User: How can a nanobody grip a site that combines an exposed strand, offering backbone hydrogen bonds, with a helix bearing polar and aromatic side chains? The target is a DUF1905 domain-containing protein from an Alphaproteobacteria bacterium.

Target: MDTLEYKFEAKVQQSSGRKATYFFVLVPEGESNHITHFSSHLMRGFKSLKVDVAAKKAEGKAGEKAGEKAGKEATWRSSIFPSDGKYLLLLNKEARKTAALDTDDKVQITLTILDL

Starting nanobody: QVQLVESGGGLVQAGGSLRLSCAVSGRTSSIRYVGWFRQAPGKEREFVATISWQVGASLYADSVKGRFTISRDTAKNMVFLQMNSLKIEDTALYYCAVFESSDTRGLTRPEYYNYWGQGTQVTVSS

Co-folded model of the target and the binder:
Amino acid sequence: MDTLEYKFEAKVQQSSGRKATYFFVLVPEGESNHITHFSSHLMRGFKSLKVDVAAKKAEGKAGEKAGEKAGKEATWRSSIFPSDGKYLLLLNKEARKTAALDTDDKVQITLTILDL
Amino acid sequence: QVQLVESGGGLVQAGGSLRLSCAVSGRTSSIRYVGWFRQAPGKEREFVATISWQVGASLYADSVKGRFTISRDTAKNMVFLQMNSLKIEDTALYYCAVFESSDTRGLTRPEYYNYWGQGTQVTVSS
């Protein structure tokens, strides 16, 4: 039916500590609040949401140089989870390899919400 | 009061591209979404796409998904509709409109939009 889409830039973060190491981005506060409000009208509440993700490393001035291996756009199906007032999106190994993403990189994210 | 002025319509061959603009002015503090609707002769006004003013979240009708992209520039109070891979059935008068409600259940329904532009014609030829 209708397609709900969010586009934002986020920073790749890496978890540390006793849990397994994982990589993620946080959906910014404005977008997270919008997702929560929009979901409440659909009776989805506080649950995770299925998404299609497109991710591409954000280019800075240095990132525009041809000599740097720029990542391709990675696309995959995933979920976003509520975490401390924002949504969290995990970055799997395949996606990070395709998009050439590592900790502290800026990434352009397109989320398409599937559970409408 | 909110005023909307569309521009960018015209004649284009099938498979071509066109970019519509919507200039938004007046009391913009209550805007929640700005959307595009279209109306072909003899048909009802049809939802195309809408974008959240605050966060830029976009909603698309299935008929235009993957071909059309809505965007906004809040610094310039502009909303755009990039239309690619145009088809003859995309021929219509295109309107931009403002949605002010916090209840998004009416977001794809023209009767729930508060202010409207006069429209810009898009004609796709074979």

Advisor: All structures and binding changes here are computed, and none is measured. Numbering is sequential along each chain, without an antibody scheme.

The binder's Ser58 in CDR2 and framework Tyr60 form backbone hydrogen bonds with the target strand at Glu5 and Thr3. On the target helix, His34 hydrogen-bonds with the binder's Tyr33, while Phe38 meets Thr104 and Leu107 of CDR3.

User: Consider L59F. Does it raise, lower or preserve binding?

Advisor: It lowers predicted binding. The binder's Leu59 rests against the target's Asp2, Thr3 and Leu4. With phenylalanine there is no reliable pose, perhaps because a rigid ring fits poorly where branched leucine sat.

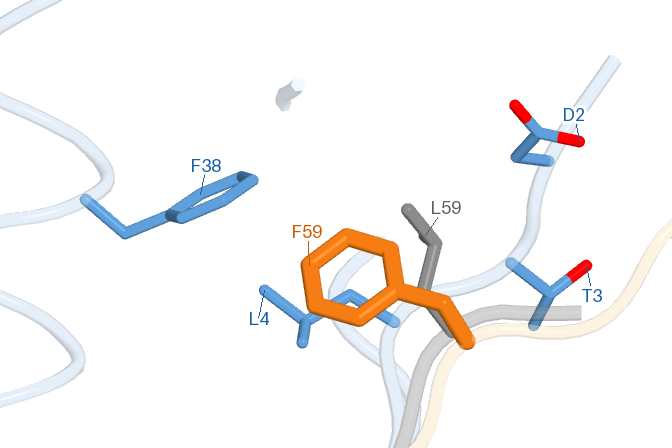
L59F beside target Asp2, Thr3, Leu4 and Phe38, with the old side chain gray, the new one orange and target residues blue. Each close-up shows one of several predicted models, with close polar atoms joined by dashes; the discussion ignores those that don't recur across predictions.

User: Does the S52D variant hold on more tightly?

Advisor: Seemingly not; its predicted grip loosens. Ser52 in CDR2 only grazes the target's His34, and aspartate leaves the binder's placement uncertain. A charge may be costly to accommodate here.

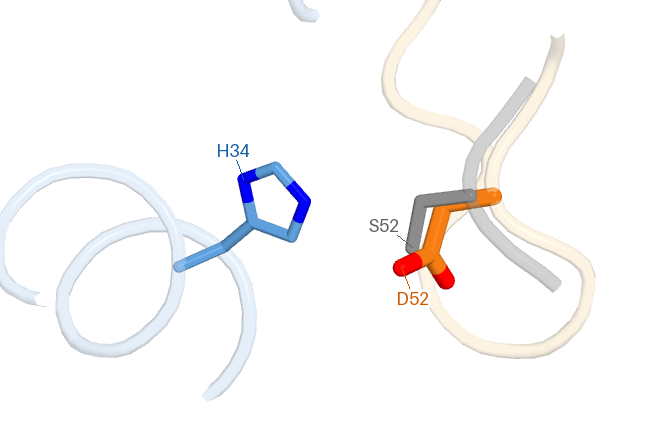
S52D with target His34.

User: Does G56E weaken or strengthen binding?

Advisor: It is predicted to strengthen it greatly, making this the best design so far. Gly56 in CDR2 hardly reaches the target's Glu5, whereas Glu56 lies against the target's Lys7 and forms a backbone hydrogen bond with it. This extends the strand pairing, and the opposite charges may also help.

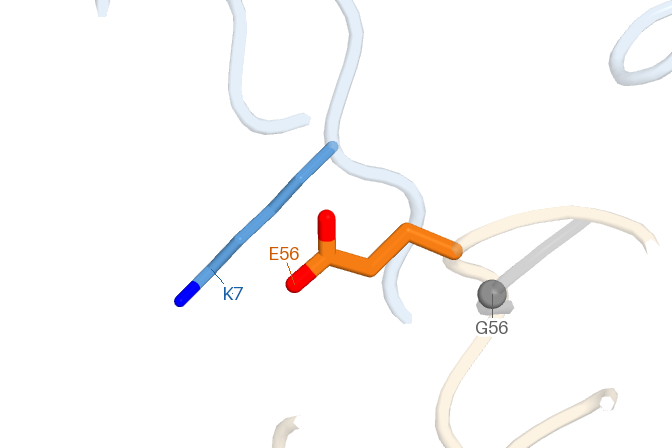
G56E with target Lys7.

User: With Glu56 kept, predict the effect of S58K on complex formation.

Advisor: Complex formation is predicted to be strongly disfavoured. Ser58 pairs with the target's Glu5 through its backbone, and lysine yields no dependable pose. Although its charge complements glutamate, the long side chain may disturb that pairing.

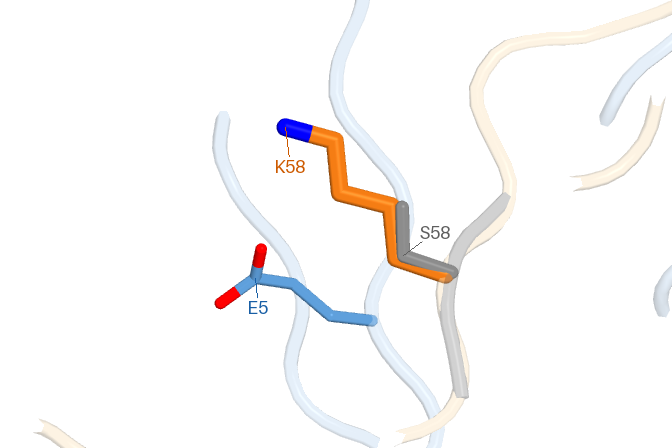
S58K with target Glu5.

User: Consider S52D again, now alongside Glu56. Does binding rise, fall or hold?

Advisor: It falls in the prediction. Where serine just brushed the target's His34, Asp52 touches it and forms a hydrogen bond. That bond may not repay the cost of stripping water from a carboxylate.

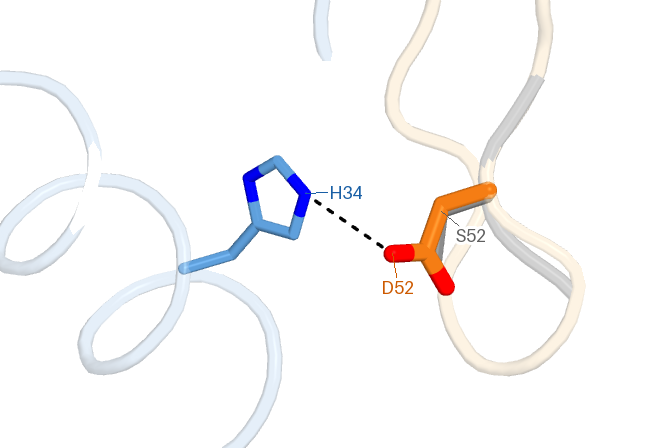
S52D in the Glu56 design, with target His34.

User: Does the S58Y variant grip more tightly?

Advisor: Seemingly not; the modelled grip is far looser. Ser58's backbone bond to the target's Glu5 gives way to an uncertain pose. Tyrosine and lysine differ in chemistry but are both large, suggesting that size matters here.

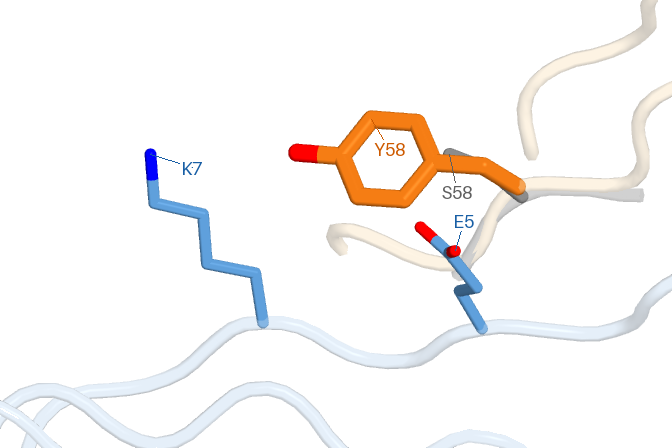
S58Y with target Glu5 and Lys7.

User: Does L59T weaken or strengthen binding?

Advisor: It weakens predicted binding. Thr59 keeps contact with the target's Leu4 and hydrogen-bonds to the Thr3 backbone, but no longer reaches Asp2.

Its neighbours change too. The binder's Ser52 gains a hydrogen bond to His34 and Val55 reaches Tyr6, while Ala57 leaves His34 and Tyr60 loses its Glu5 contact and its backbone bond to Thr3. The new contacts apparently cannot make up for lost strand pairing and leucine's nonpolar surface.

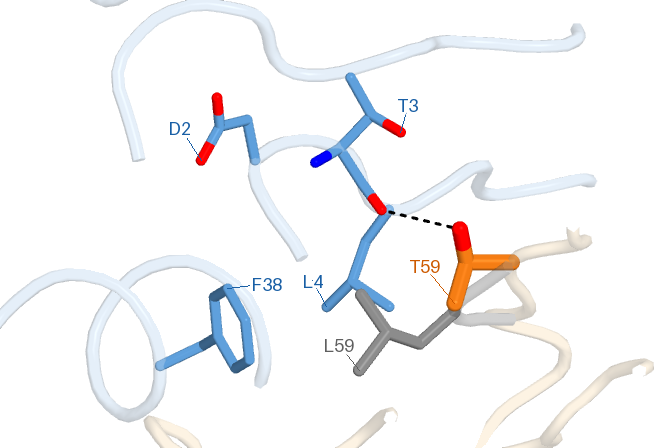
L59T with target Asp2, Thr3, Leu4 and Phe38.

User: Predict how L59W affects complex formation.

Advisor: It is predicted to be heavily disfavoured. Leucine's fit along the target's Asp2, Thr3 and Leu4 is replaced by no clear binding arrangement. As with phenylalanine, being hydrophobic seems insufficient when the shape differs.

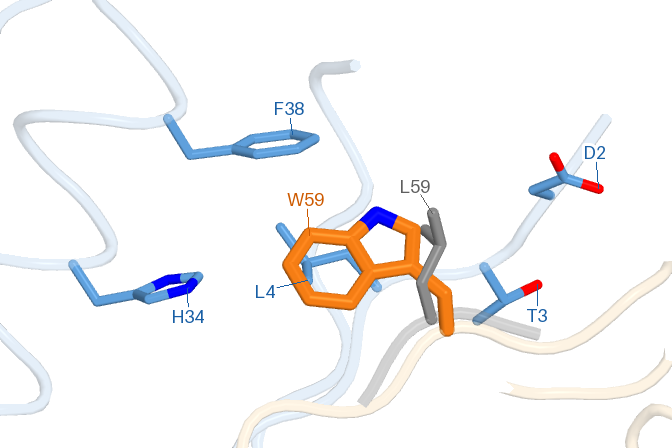
L59W with target Asp2, Thr3, Leu4, His34 and Phe38.

User: Consider S58I. Does it raise, lower or preserve binding?

Advisor: It lowers computed binding, though less than lysine or tyrosine does. Ile58 retains the backbone bond to the target's Glu5 and adds contact with Lys7, so the contacts do not explain the decline. Small, polar serine remains preferred.

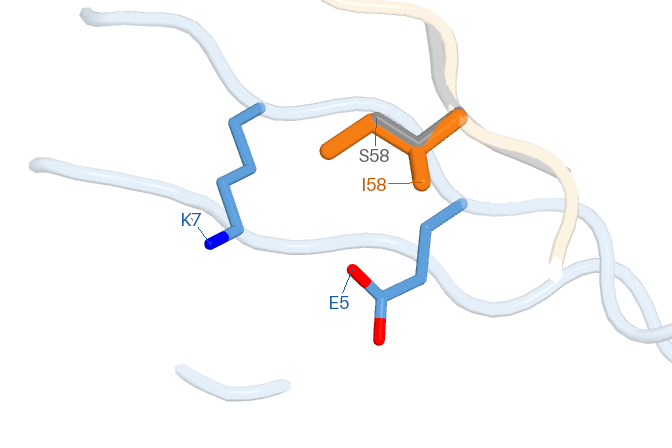
S58I with target Glu5 and Lys7.

User: Does the A57N variant hold on more tightly?

Advisor: Seemingly not; its predicted hold weakens sharply. In the best design so far, Ala57 touches both Tyr6 on the target strand and His34 on the helix. Asparagine gives no trustworthy pose, plausibly because a space suited to a methyl group cannot take a larger, polar amide.

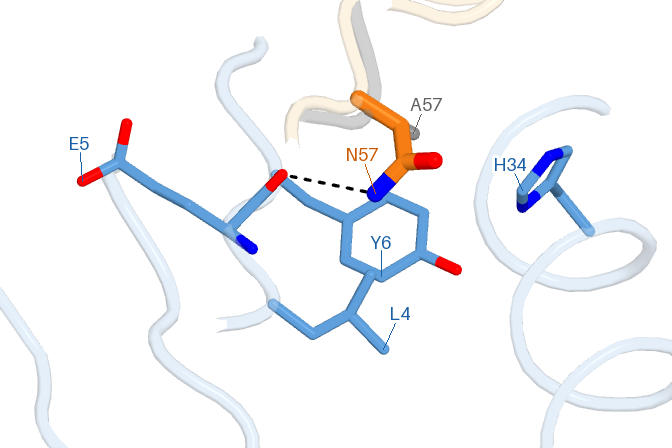
A57N with target Leu4, Glu5, Tyr6 and His34.

User: Does L59Q weaken or strengthen binding?

Advisor: It is expected to weaken it greatly. Leu59 covers the target's Asp2, Thr3 and Leu4, while the glutamine variant cannot be placed with confidence. Glutamine is near leucine in size, so nonpolar character probably matters along with shape.

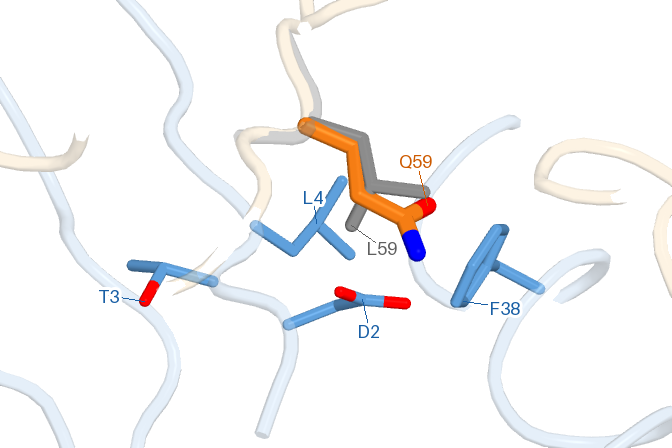
L59Q with target Asp2, Thr3, Leu4 and Phe38.

User: Predict the effect of V55R on complex formation.

Advisor: The prediction is strongly against it. Val55 in CDR2 sits against the target helix at Gly30, Glu31 and His34, and arginine leaves the pose unresolved. Glycine lets a partner approach closely, which may suit compact valine better than a long, charged chain, even with Glu31 nearby.

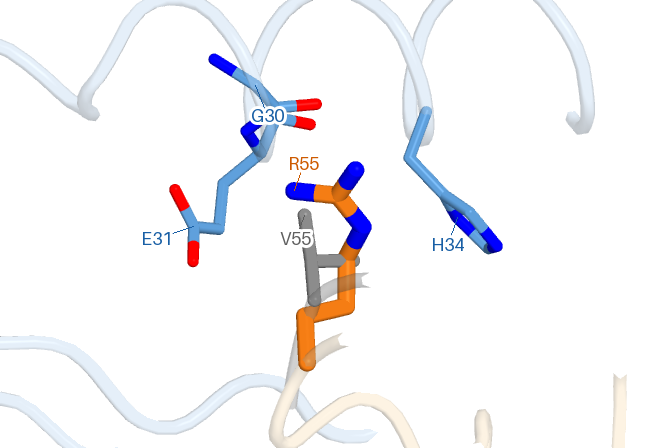
V55R with target Gly30, Glu31 and His34.

User: Consider L59Y/L107F. Does the pair raise, lower or preserve binding?

Advisor: It lowers predicted binding by a wide margin. Tyr59 keeps leucine's contacts and adds a hydrogen bond to the target's Asp2. Phe107 still meets the target's Phe38, but the binder's Thr104 loses touch with that ring. The larger side chains may crowd the interface, though neither edit can be blamed individually.

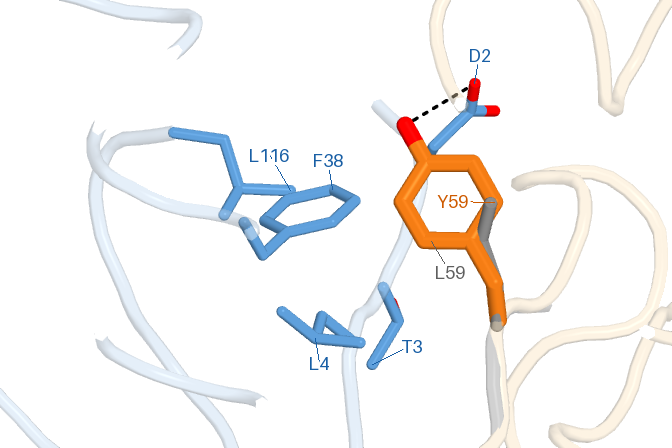
L59Y from the paired edit, with target Asp2, Thr3, Leu4, Phe38 and Leu116.

User: Does the S52Y variant hold on more tightly?

Advisor: Seemingly yes; its predicted grip tightens, and it becomes the best design so far. Tyr52 lies against the target's His34, which serine scarcely reached. The binder's Val55 loses its own His34 contact, and Asp62 loses a hydrogen bond to the target's Met1 backbone. An uncharged ring plausibly covers the histidine without the penalty that aspartate seems to pay.

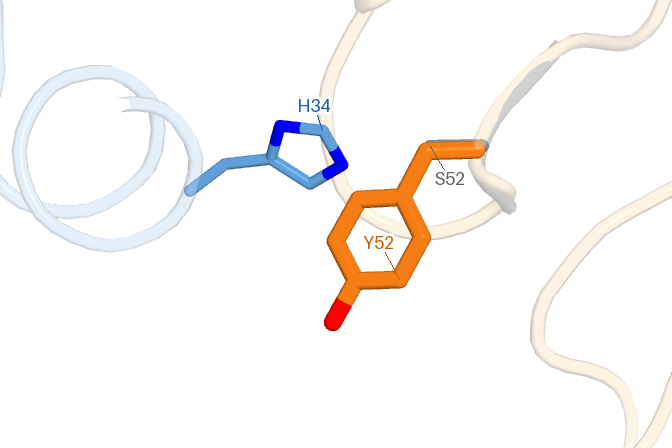
S52Y with target His34.

User: Starting from that design, does Y52S/A57H weaken or strengthen binding?

Advisor: It weakens it severely in the prediction. Tyr52 had covered the target's His34, and Ala57 had touched Tyr6 and His34; the variant has no credible pose. Undoing Tyr52 presumably costs something, but the earlier design with Ser52 and Glu56 had a defined interface. That points to His57, which, like asparagine, may be too large.

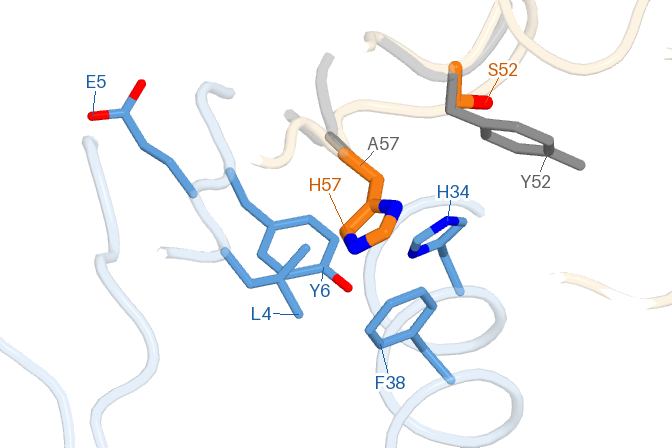
Y52S/A57H laid onto the earlier design's pose, with target Leu4, Glu5, Tyr6, His34 and Phe38.

User: Predict the outcome of E56D/F99R on complex formation.

Advisor: It is predicted to be favoured, and both edits carry forward into the best design so far. The shorter Asp56 keeps the negative charge, the contact with the target's Lys7 and the backbone bond to it. Position 99 in CDR3 has no lasting target contact as either phenylalanine or arginine.

The binder's Thr104, however, now reaches the target's His34 and His37 as well as Phe38. CDR3 may settle differently against the helix, but neither edit can be credited alone.

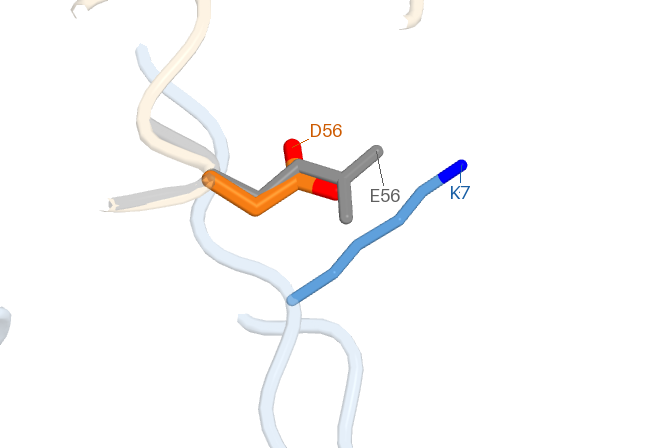
E56D from the paired edit, with target Lys7.

User: Consider R32N/T104I. Does it raise, lower or preserve binding?

Advisor: It lowers predicted binding greatly. Position 32 in CDR1 makes no consistent target contact before or after. Ile104 keeps the target's Phe38 and reaches His41, but gives up His34 and His37, while the binder's Leu107 loses Phe38. Isoleucine may shift CDR3 along the helix, though an indirect effect of R32N cannot be excluded.

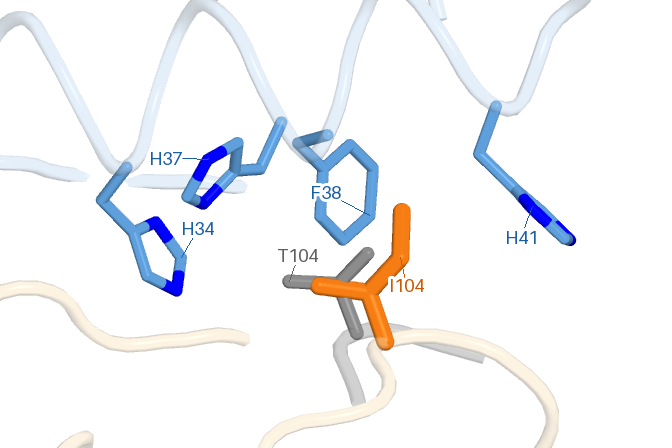
T104I from the paired edit, with target His34, His37, Phe38 and His41.

User: Which design is best overall?

Advisor: The one carrying S52Y/G56D/F99R relative to the start. It is predicted to bind far better than the starting nanobody, with a confidently modelled interface.

Final sequence: QVQLVESGGGLVQAGGSLRLSCAVSGRTSSIRYVGWFRQAPGKEREFVATIYWQVDASLYADSVKGRFTISRDTAKNMVFLQMNSLKIEDTALYYCAVRESSDTRGLTRPEYYNYWGQGTQVTVSS

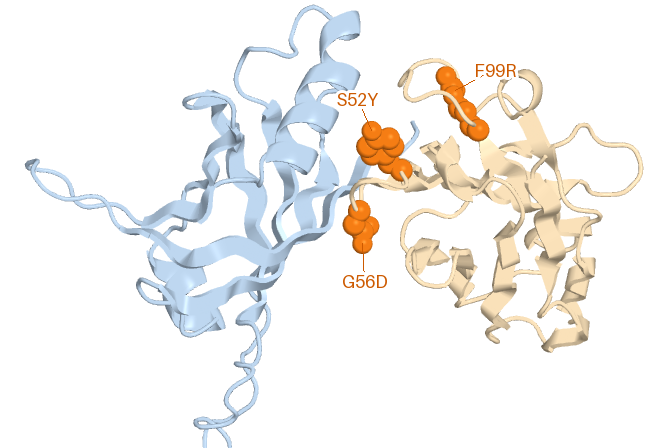
The whole final complex, with the target pale blue, the binder pale orange and side chains that differ from the start as orange spheres.

User: What does this target want from a binder?

Advisor: The predictions favour backbone pairing along the target strand, with binder positions 56, 58 and 60 facing Lys7, Glu5 and Thr3. They prefer an acidic residue to glycine at 56, small alanine at 57 between the target's Tyr6 and His34, serine at 58, and nonpolar leucine at 59 against Asp2 and Leu4.

On the helix, they favour tyrosine at 52 against His34, which also hydrogen-bonds with the binder's Tyr33, and compact valine at 55 against Gly30 and Glu31. In CDR3, the best design keeps Thr104 against His34, His37 and Phe38, and Leu107 against Phe38, though these positions and Arg99 were varied only in paired edits.

They argue against aspartate at 52, arginine at 55, larger side chains at 57 or 58, and aromatic or polar replacements at 59. An added hydrogen bond or contact does not by itself improve predicted binding, so the side chain must also fit while leaving the strand pairing intact.